User: The target is aminoalkylphosphonate N-acetyltransferase from Alteromonadaceae.

Target sequence: MSQSISLMLVDTEAQIALCQPLMQQLRPHLTKGQFIEQVLLQQRQGYQLLKGECAGKICGLAGFWIGSKLAWGKHLYVDDLVTDENMRSKGVGAEMLNWLEHYAKSMGCAQIHLDSGVQRFLAHKFYLQAGFIIASHHFTKVL

Starting minibinder: SAKEELLRRIDELEDFLEKYGDEDMDEDEAADFIKNTPEGRELYEKYLEALEKEQEENGEYDR

Backbone model:
């Protein structure tokens, strides 16, 4: 049996720095310094970073927000979700999402939300199998 | 159901990658590879159609 995944919220600069290599796979445009600075800024605004560790190595990251909106009520929004490609067969993503759902319920959230590009069809499969529905289109406009 | 059809279309894309793709592609590269081949493009278009049908069945969230 593989070792279980240890899930823990990240709060110190030193802990954030250790997350950078894996987050770079999802956000390659950020340098290490930019990543650390941005996470610290976002944490002051309510962002939370969950790390998953497997045998002492970071194998998953989830950055999220808890907020309230007129349309959704109190909810958890998953902003960043990435798992180490070498650990895919161990269900890291599913365990992290399960943790987030339980955490959201414990905080009084009624819904969990995320956005995923249509080109990410494997991610879509993952979310659909986890019970998500496709609720709406995400529109962007560069200013 | 629309969800079952969508999952089936995703499985077809996954099968296509397994037969013709490169193990080192990330998901964006894989999508580009699929769209740039005739058979792959047809599968991708069916996936997009199924995706739209699934979203339409949840129309309350479109508003």
């Amino acid at each position: 049996m593989s070792q279980s995944i240890s899930l823990m919220l990240v709060d110190t600069e030193a802990q954030i720095a250790l997350c950078q290599p894996l987050m770079q796979q999802l956000r390659p445009h950020l340098t290490k310094g930019q990543f650390i600075e941005q996470v610290l800024l976002q944490q002051r605004q309510g962002y939370q970073l969950l790390k998953g560790e497997c045998a002492g190595k970071i194998c998953g990251l989830a950055g999220f927000w808890i907020g309230s909106k007129l349309a959704w009520g109190k909810h958890l929004y998953v902003d960043d979700l990435v798992t180490d490609e070498n650990m895919r067969s161990k269900g890291v993503g599913a365990e992290m999402l399960n943790w987030l759902e339980h955490y959201a319920k414990s905080m009084g959230c009624a819904q969990i939300h995320l956005d995923s590009g249509v080109q990410r069809f494997l991610a879509h499969k993952f979310y659909l199998q986890a019970g998500f529905i496709i609720a709406s289109h995400h529109f962007t406009k560069v200013l | 159901s629309a969800k079952e059809e969508l999952l089936r279309r995703i499985d077809e894309l996954e099968d296509f990658l397994e037969k013709y793709g490169d193990e080192d592609m990330d998901e964006d590269e894989a999508a580009d590879f699929i769209k740039n081949t005739p058979e792959g493009r047809e599968l991708y278009e069916k996936y997009l159609e199924a995706l739209e049908k699934e979203q339409e069945e949840n129309g309350e969230y479109d508003r």

All structures and outcomes here are computed, and none has been checked by experiment.

Is the binder candidate Leu13→Ile/Tyr61→His stronger or weaker than its parent sequence, the starting design?

Advisor: Weaker, by prediction. In helix 1, Ile13 keeps leucine's contact with target Phe121, but His61, in a loop, loses tyrosine's contact with target Ala135. Either mutation could be responsible.

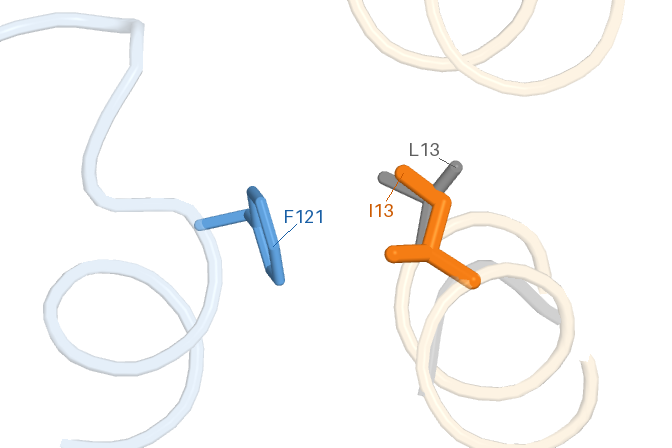
Leu13→Ile beside target Phe121, with the old side chain gray, the new one orange and target residues blue. Each close-up shows one of several predicted models, with close polar atoms joined by dashes; the discussion ignores those that don't recur across predictions.

User: Would Leu6→Thr/Tyr47→Leu strengthen the binder's grip?

Advisor: No, the predicted grip is far weaker, with no reliable placement on the target. Leu6 in helix 1 rests against target Leu128, while Tyr47 in helix 3 touches target Phe121 and hydrogen-bonds to the Val118 backbone. Threonine offers less nonpolar surface and leucine lacks the hydroxyl, so both may contribute.

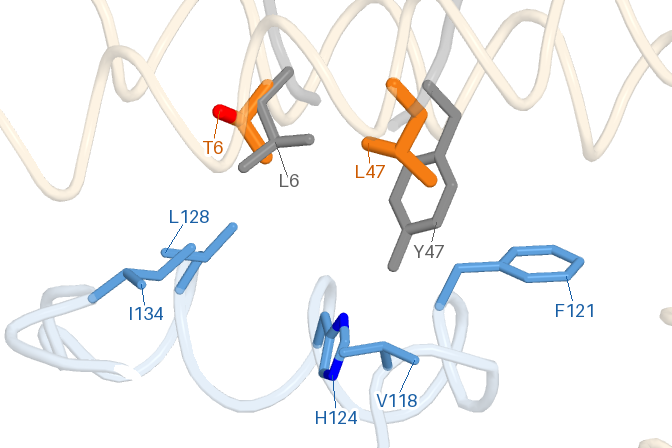
Leu6→Thr/Tyr47→Leu with target Val118, Phe121 and Leu128.

User: Does Glu27→Asp give the target a stronger partner?

Advisor: No, an equivalent one is predicted. Glu27 in helix 2 hydrogen-bonds to the backbone of target Phe121, Leu122 and Ala123. The shorter aspartate gives up those bonds and forms a salt bridge with target Arg120, which binder Asp28 loses. The acid seems to have another workable arrangement here.

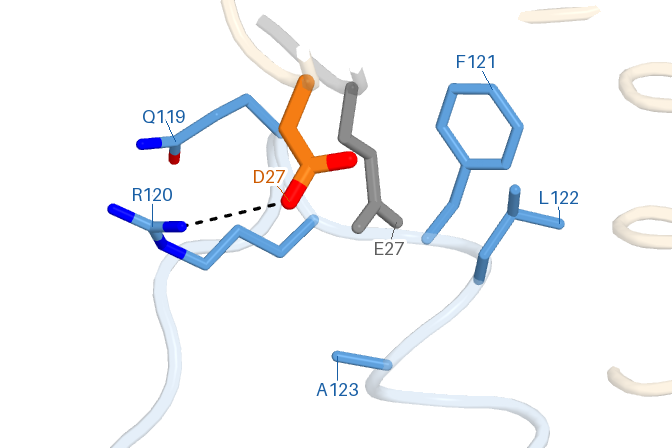
Glu27→Asp beside target Gln119 through Ala123.

User: What is the expected outcome of Leu13→Glu/Gln55→Arg?

Advisor: Likely comparable to the parent sequence. Glu13 still touches target Phe121. In helix 3, Arg55 keeps glutamine's contacts with target Ile134 and Ser136, trading a hydrogen bond to the Ala135 backbone for one to His137. Both mutations may be harmless, or their effects may cancel.

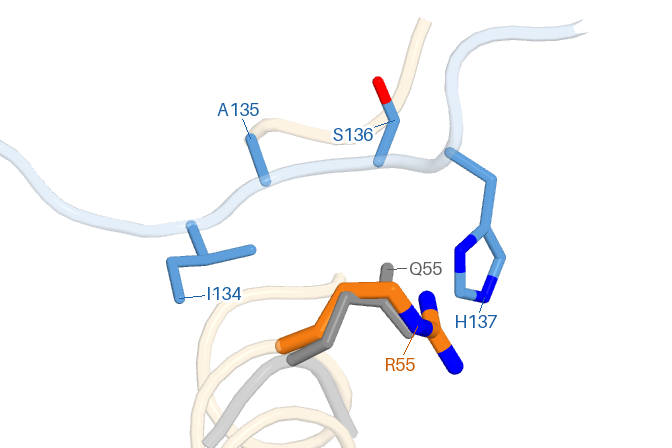
Gln55→Arg beside target Ile134 through His137.

User: How does binding shift, if at all, with Leu51→Phe/Asn58→Tyr?

Advisor: Predicted binding drops sharply. In helix 3, Phe51 adds target His124 to leucine's contacts with Val118 and Ile134. Tyr58 stays against target Ile133 but loses asparagine's hydrogen bond to the Ile134 backbone. Binder Ala31 and Leu48 also lose contact, suggesting that the added bulk pries the surfaces apart.

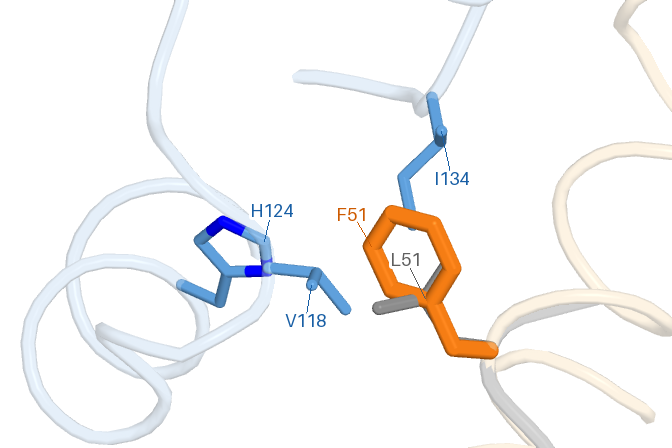
Leu51→Phe among target Val118, His124 and Ile134.

User: Is Leu13→Val/Gln55→Asn stronger or weaker than the parent sequence?

Advisor: It is predicted to be weaker. Val13 still meets target Phe121, and Asn55 swaps the hydrogen bond to target Ala135 for bonds to His137 and the Ser136 backbone. These contacts don't explain the decline. Valine, like isoleucine earlier, is beta-branched and less suited to a helix than leucine, but neither is tested alone.

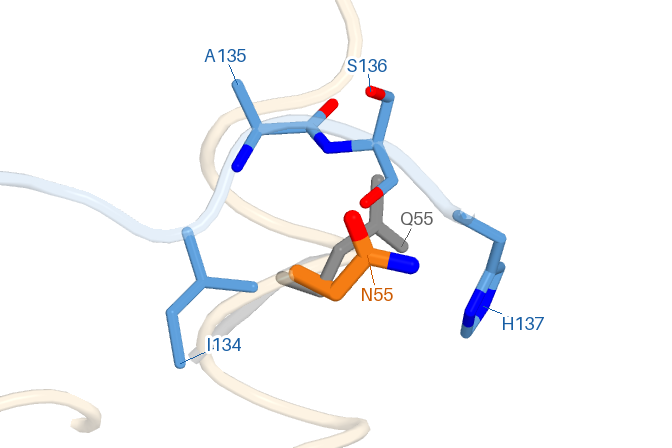
Gln55→Asn beside target Ile134 through His137.

User: Would Ile10→Trp/Tyr47→Arg tighten the grip?

Advisor: No, the modelled grip is much weaker, and the binding position becomes uncertain. Ile10 in helix 1 nestles among target Phe121, His124 and Lys125, where tryptophan may be too large. Arg47 replaces an aromatic neighbor of target Phe121 with a charge. Their effects cannot be separated.

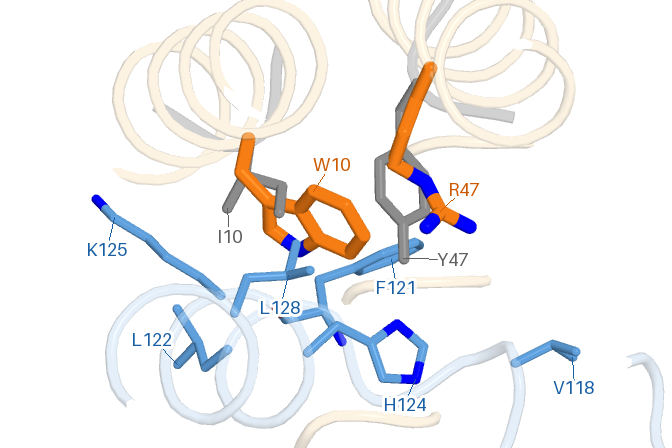
Ile10→Trp/Tyr47→Arg with target Val118, Phe121, His124 and Lys125.

User: Does Lys3→His/Asp28→Trp make a stronger partner?

Advisor: No, a weaker one is expected. In helix 1, His3 still touches target Leu128 but lacks lysine's hydrogen bond to its backbone. In helix 2, Trp28 leans on target Gln119, losing aspartate's hydrogen bond to it and the salt bridge to Arg120. Binder Glu27 takes over that bridge but sheds bonds to the target backbone. The lost polar contacts plausibly explain the decline.

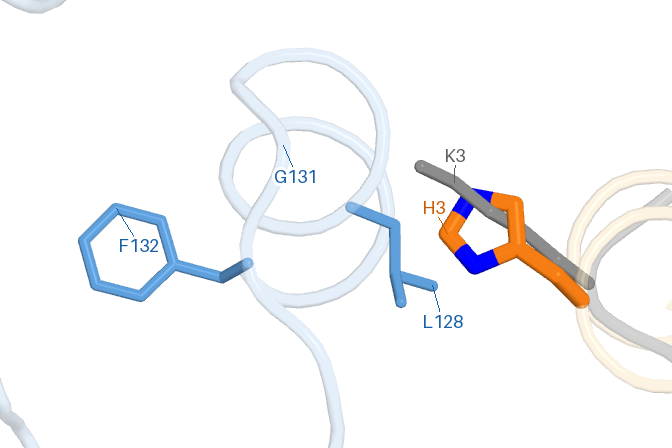
Lys3→His near target Leu128, Gly131 and Phe132.

User: What should I expect from Glu27→Phe/Tyr44→Arg?

Advisor: Binding is likely to be severely impaired. Phe27 lies against target Gln119 and Arg120 but cannot make glutamate's hydrogen bonds, and binder Asp28 loses its salt bridge. In helix 3, Tyr44 only grazes target Val118 and Gln119, and Arg44 makes no lasting contact. Losing the acid is a plausible cause, though this candidate doesn't isolate it.

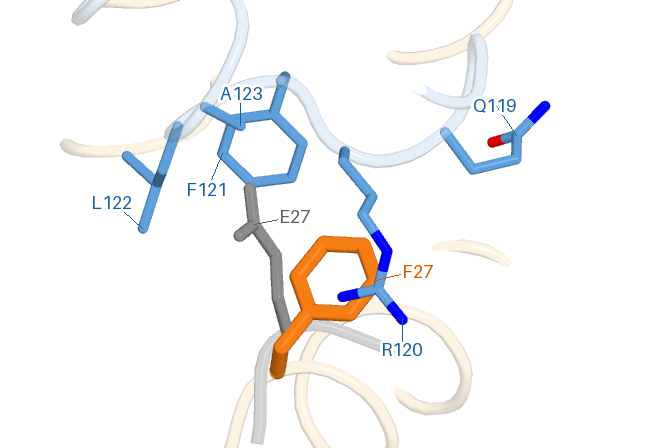
Glu27→Phe beside target Gln119 through Ala123.

User: Which way does binding move with Leu6→Val/Tyr47→Arg?

Advisor: Steeply downward in the prediction, with no dependable bound arrangement. Valine shortens the side chain facing target Leu128, and arginine again removes the ring beside target Phe121. Every candidate lacking binder Tyr47 has fared this way, which implicates it, although each carries another mutation.

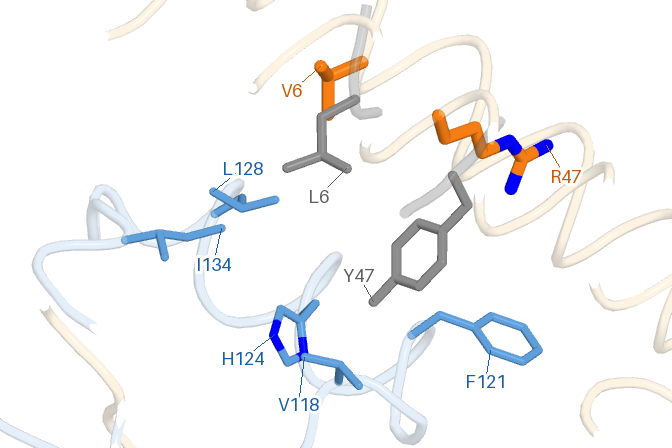
Leu6→Val/Tyr47→Arg laid onto the earlier design's pose, with target Val118, Phe121 and Leu128.

User: Is Gln55→Leu a stronger or weaker binder?

Advisor: Stronger, by prediction, and it becomes the parent sequence. Leu55 loses the hydrogen bond to the target's Ala135 backbone, keeps contact with Ile134 and Ser136, and reaches His137. Arginine and asparagine also reach that histidine, so the gain probably comes from covering this stretch with a nonpolar side chain.

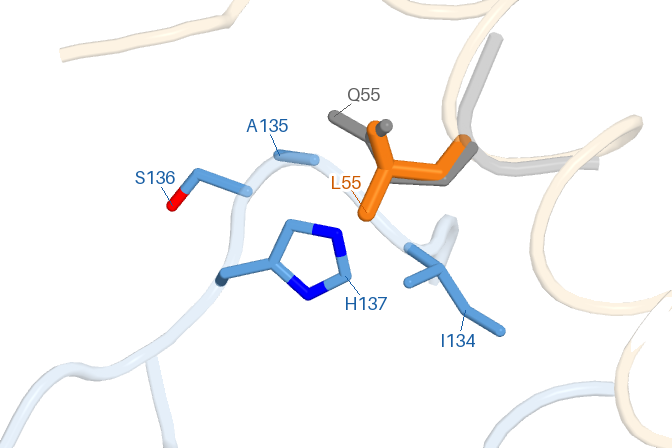
Gln55→Leu beside target Ile134 through His137.

User: Would adding Glu27→Arg strengthen the grip?

Advisor: No, it weakens the predicted grip. Arg27 loses glutamate's contacts with target Arg120 through Ala123 and sits near the like charge of target Arg88. Binder Asp28 also loses its hydrogen bond to target Gln119. Since aspartate is tolerated, this site appears to prefer a negative charge.

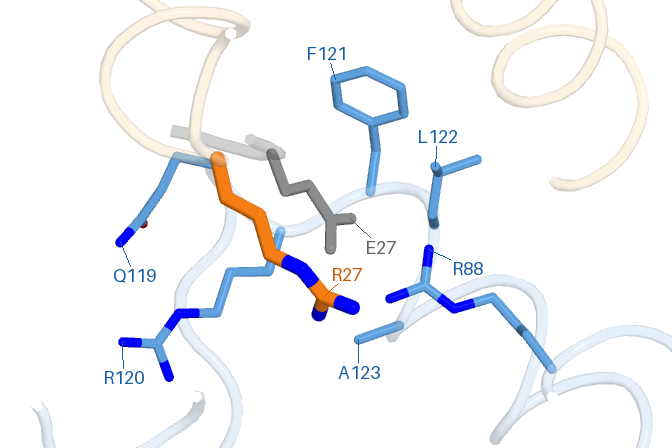
Glu27→Arg with target Arg88 and Gln119 through Ala123.

User: Does Ile34→Val/Leu51→Val give the target a stronger partner?

Advisor: Yes, a stronger one is predicted, and both mutations join Leu55 in the parent sequence. Val34 in helix 2 still touches target Phe121, and Val51 still touches target Val118 and Ile134. Binder Tyr44 now meets target Gln119 and Phe121, and binder Tyr47 settles against Val118, although binder residues 27, 28 and 61 give up some contacts. Smaller side chains may let the tyrosines sit closer, but neither mutation can be credited alone.

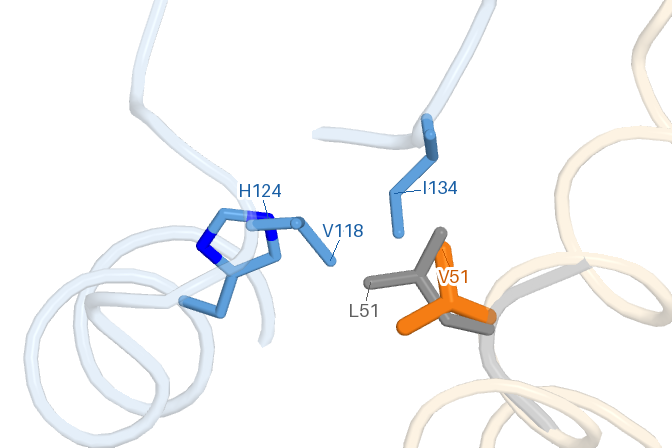
Leu51→Val among target Val118, His124 and Ile134.

User: What is the expected outcome of Glu42→Arg?

Advisor: Likely on par with the parent sequence, which stays unchanged. Neither side chain at this helix 3 position makes sustained contact with the target, presumably why reversing the charge matters little.

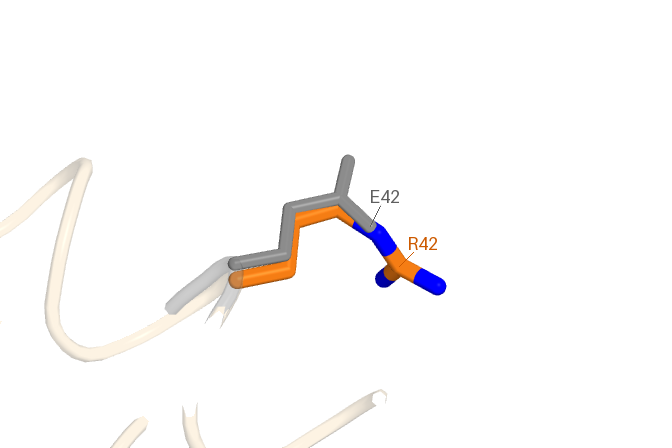
Glu42→Arg, with no target residue close enough to draw.

User: How does binding shift with Leu7→Asn/Glu52→His?

Advisor: Predicted binding falls. Leu7 in helix 1 lies against target Lys125 and Leu128, whereas polar Asn7 only brushes Leu128. In helix 3, His52 loses glutamate's hydrogen bond to target His137. Binder Lys3 and Ile10 also lose contacts, suggesting that helix 1 loosens, though either mutation may contribute.

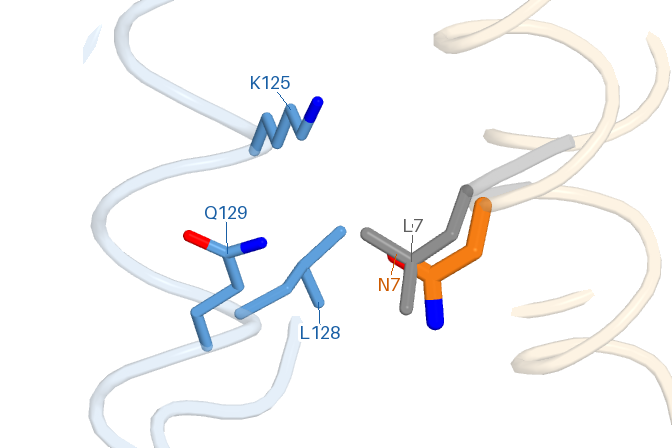
Leu7→Asn near target Lys125, Leu128 and Gln129.

User: Is Leu6→Tyr/Glu52→Ala stronger or weaker than the parent sequence?

Advisor: Weaker, by prediction. Tyr6 keeps contact with target Leu128, reaches Ile134 and hydrogen-bonds to His124, but Ala52 loses the bond to target His137, and binder Val51 leaves target Val118. Both candidates lacking Glu52 decline, hinting that its bond matters, though tyrosine's bulk could also be responsible.

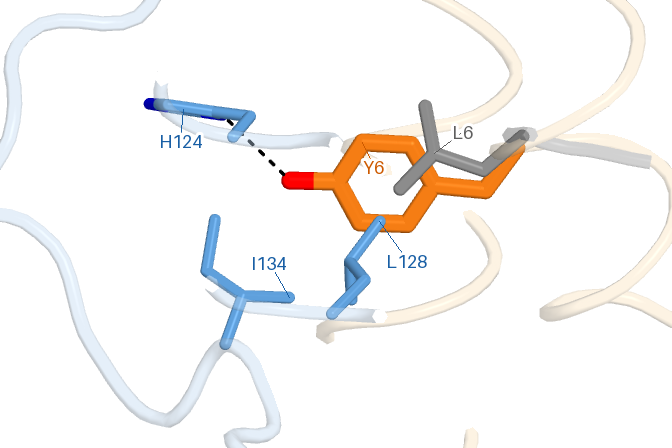
Leu6→Tyr near target His124, Leu128 and Ile134.

User: Which design comes out best, and what does this target want from a binder?

Advisor: The best carries Ile34→Val/Leu51→Val/Gln55→Leu. It is predicted to bind far better than the starting design, with a confidently modelled interface.

Final sequence: SAKEELLRRIDELEDFLEKYGDEDMDEDEAADFVKNTPEGRELYEKYLEAVEKELEENGEYDR

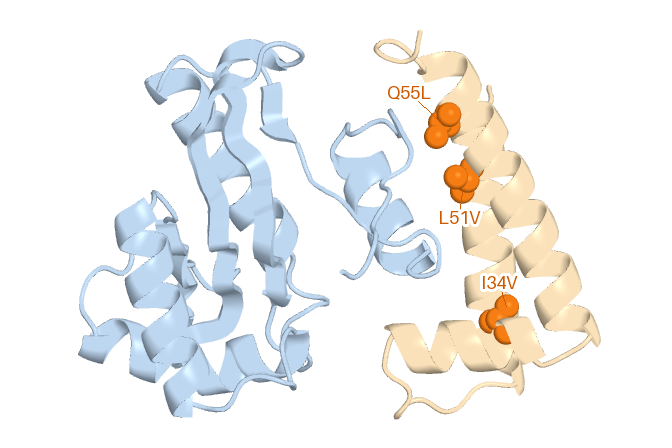
The final complex, with the target pale blue, the binder pale orange and side chains that differ from the start as orange spheres.

The predictions favor a close nonpolar fit around target Phe121, supplied by binder Ile10, Leu13, Leu17, Val34, Tyr44 and Tyr47, with Tyr47 also hydrogen-bonding to the target's Val118 backbone. They favor leucines at binder positions 6 and 7 against target Leu128, compact valines at 34 and 51 as a pair, and leucine at 55 along target Ile134 to His137.

Around that core, the best design uses acids: binder Asp11 and Glu14 for target Lys125, Glu27 for the backbone of target Leu122 and Ala123, Asp28 for target Arg120, and Glu52 for target His137. Binder Lys3 hydrogen-bonds to the target's Leu128 backbone.

The predictions argue against a positive charge at binder position 27. Less certainly, because those mutations come in pairs, they discourage replacing Tyr47, removing the acids at 28 and 52, or placing large rings at 6, 10, 27, 51 and 58.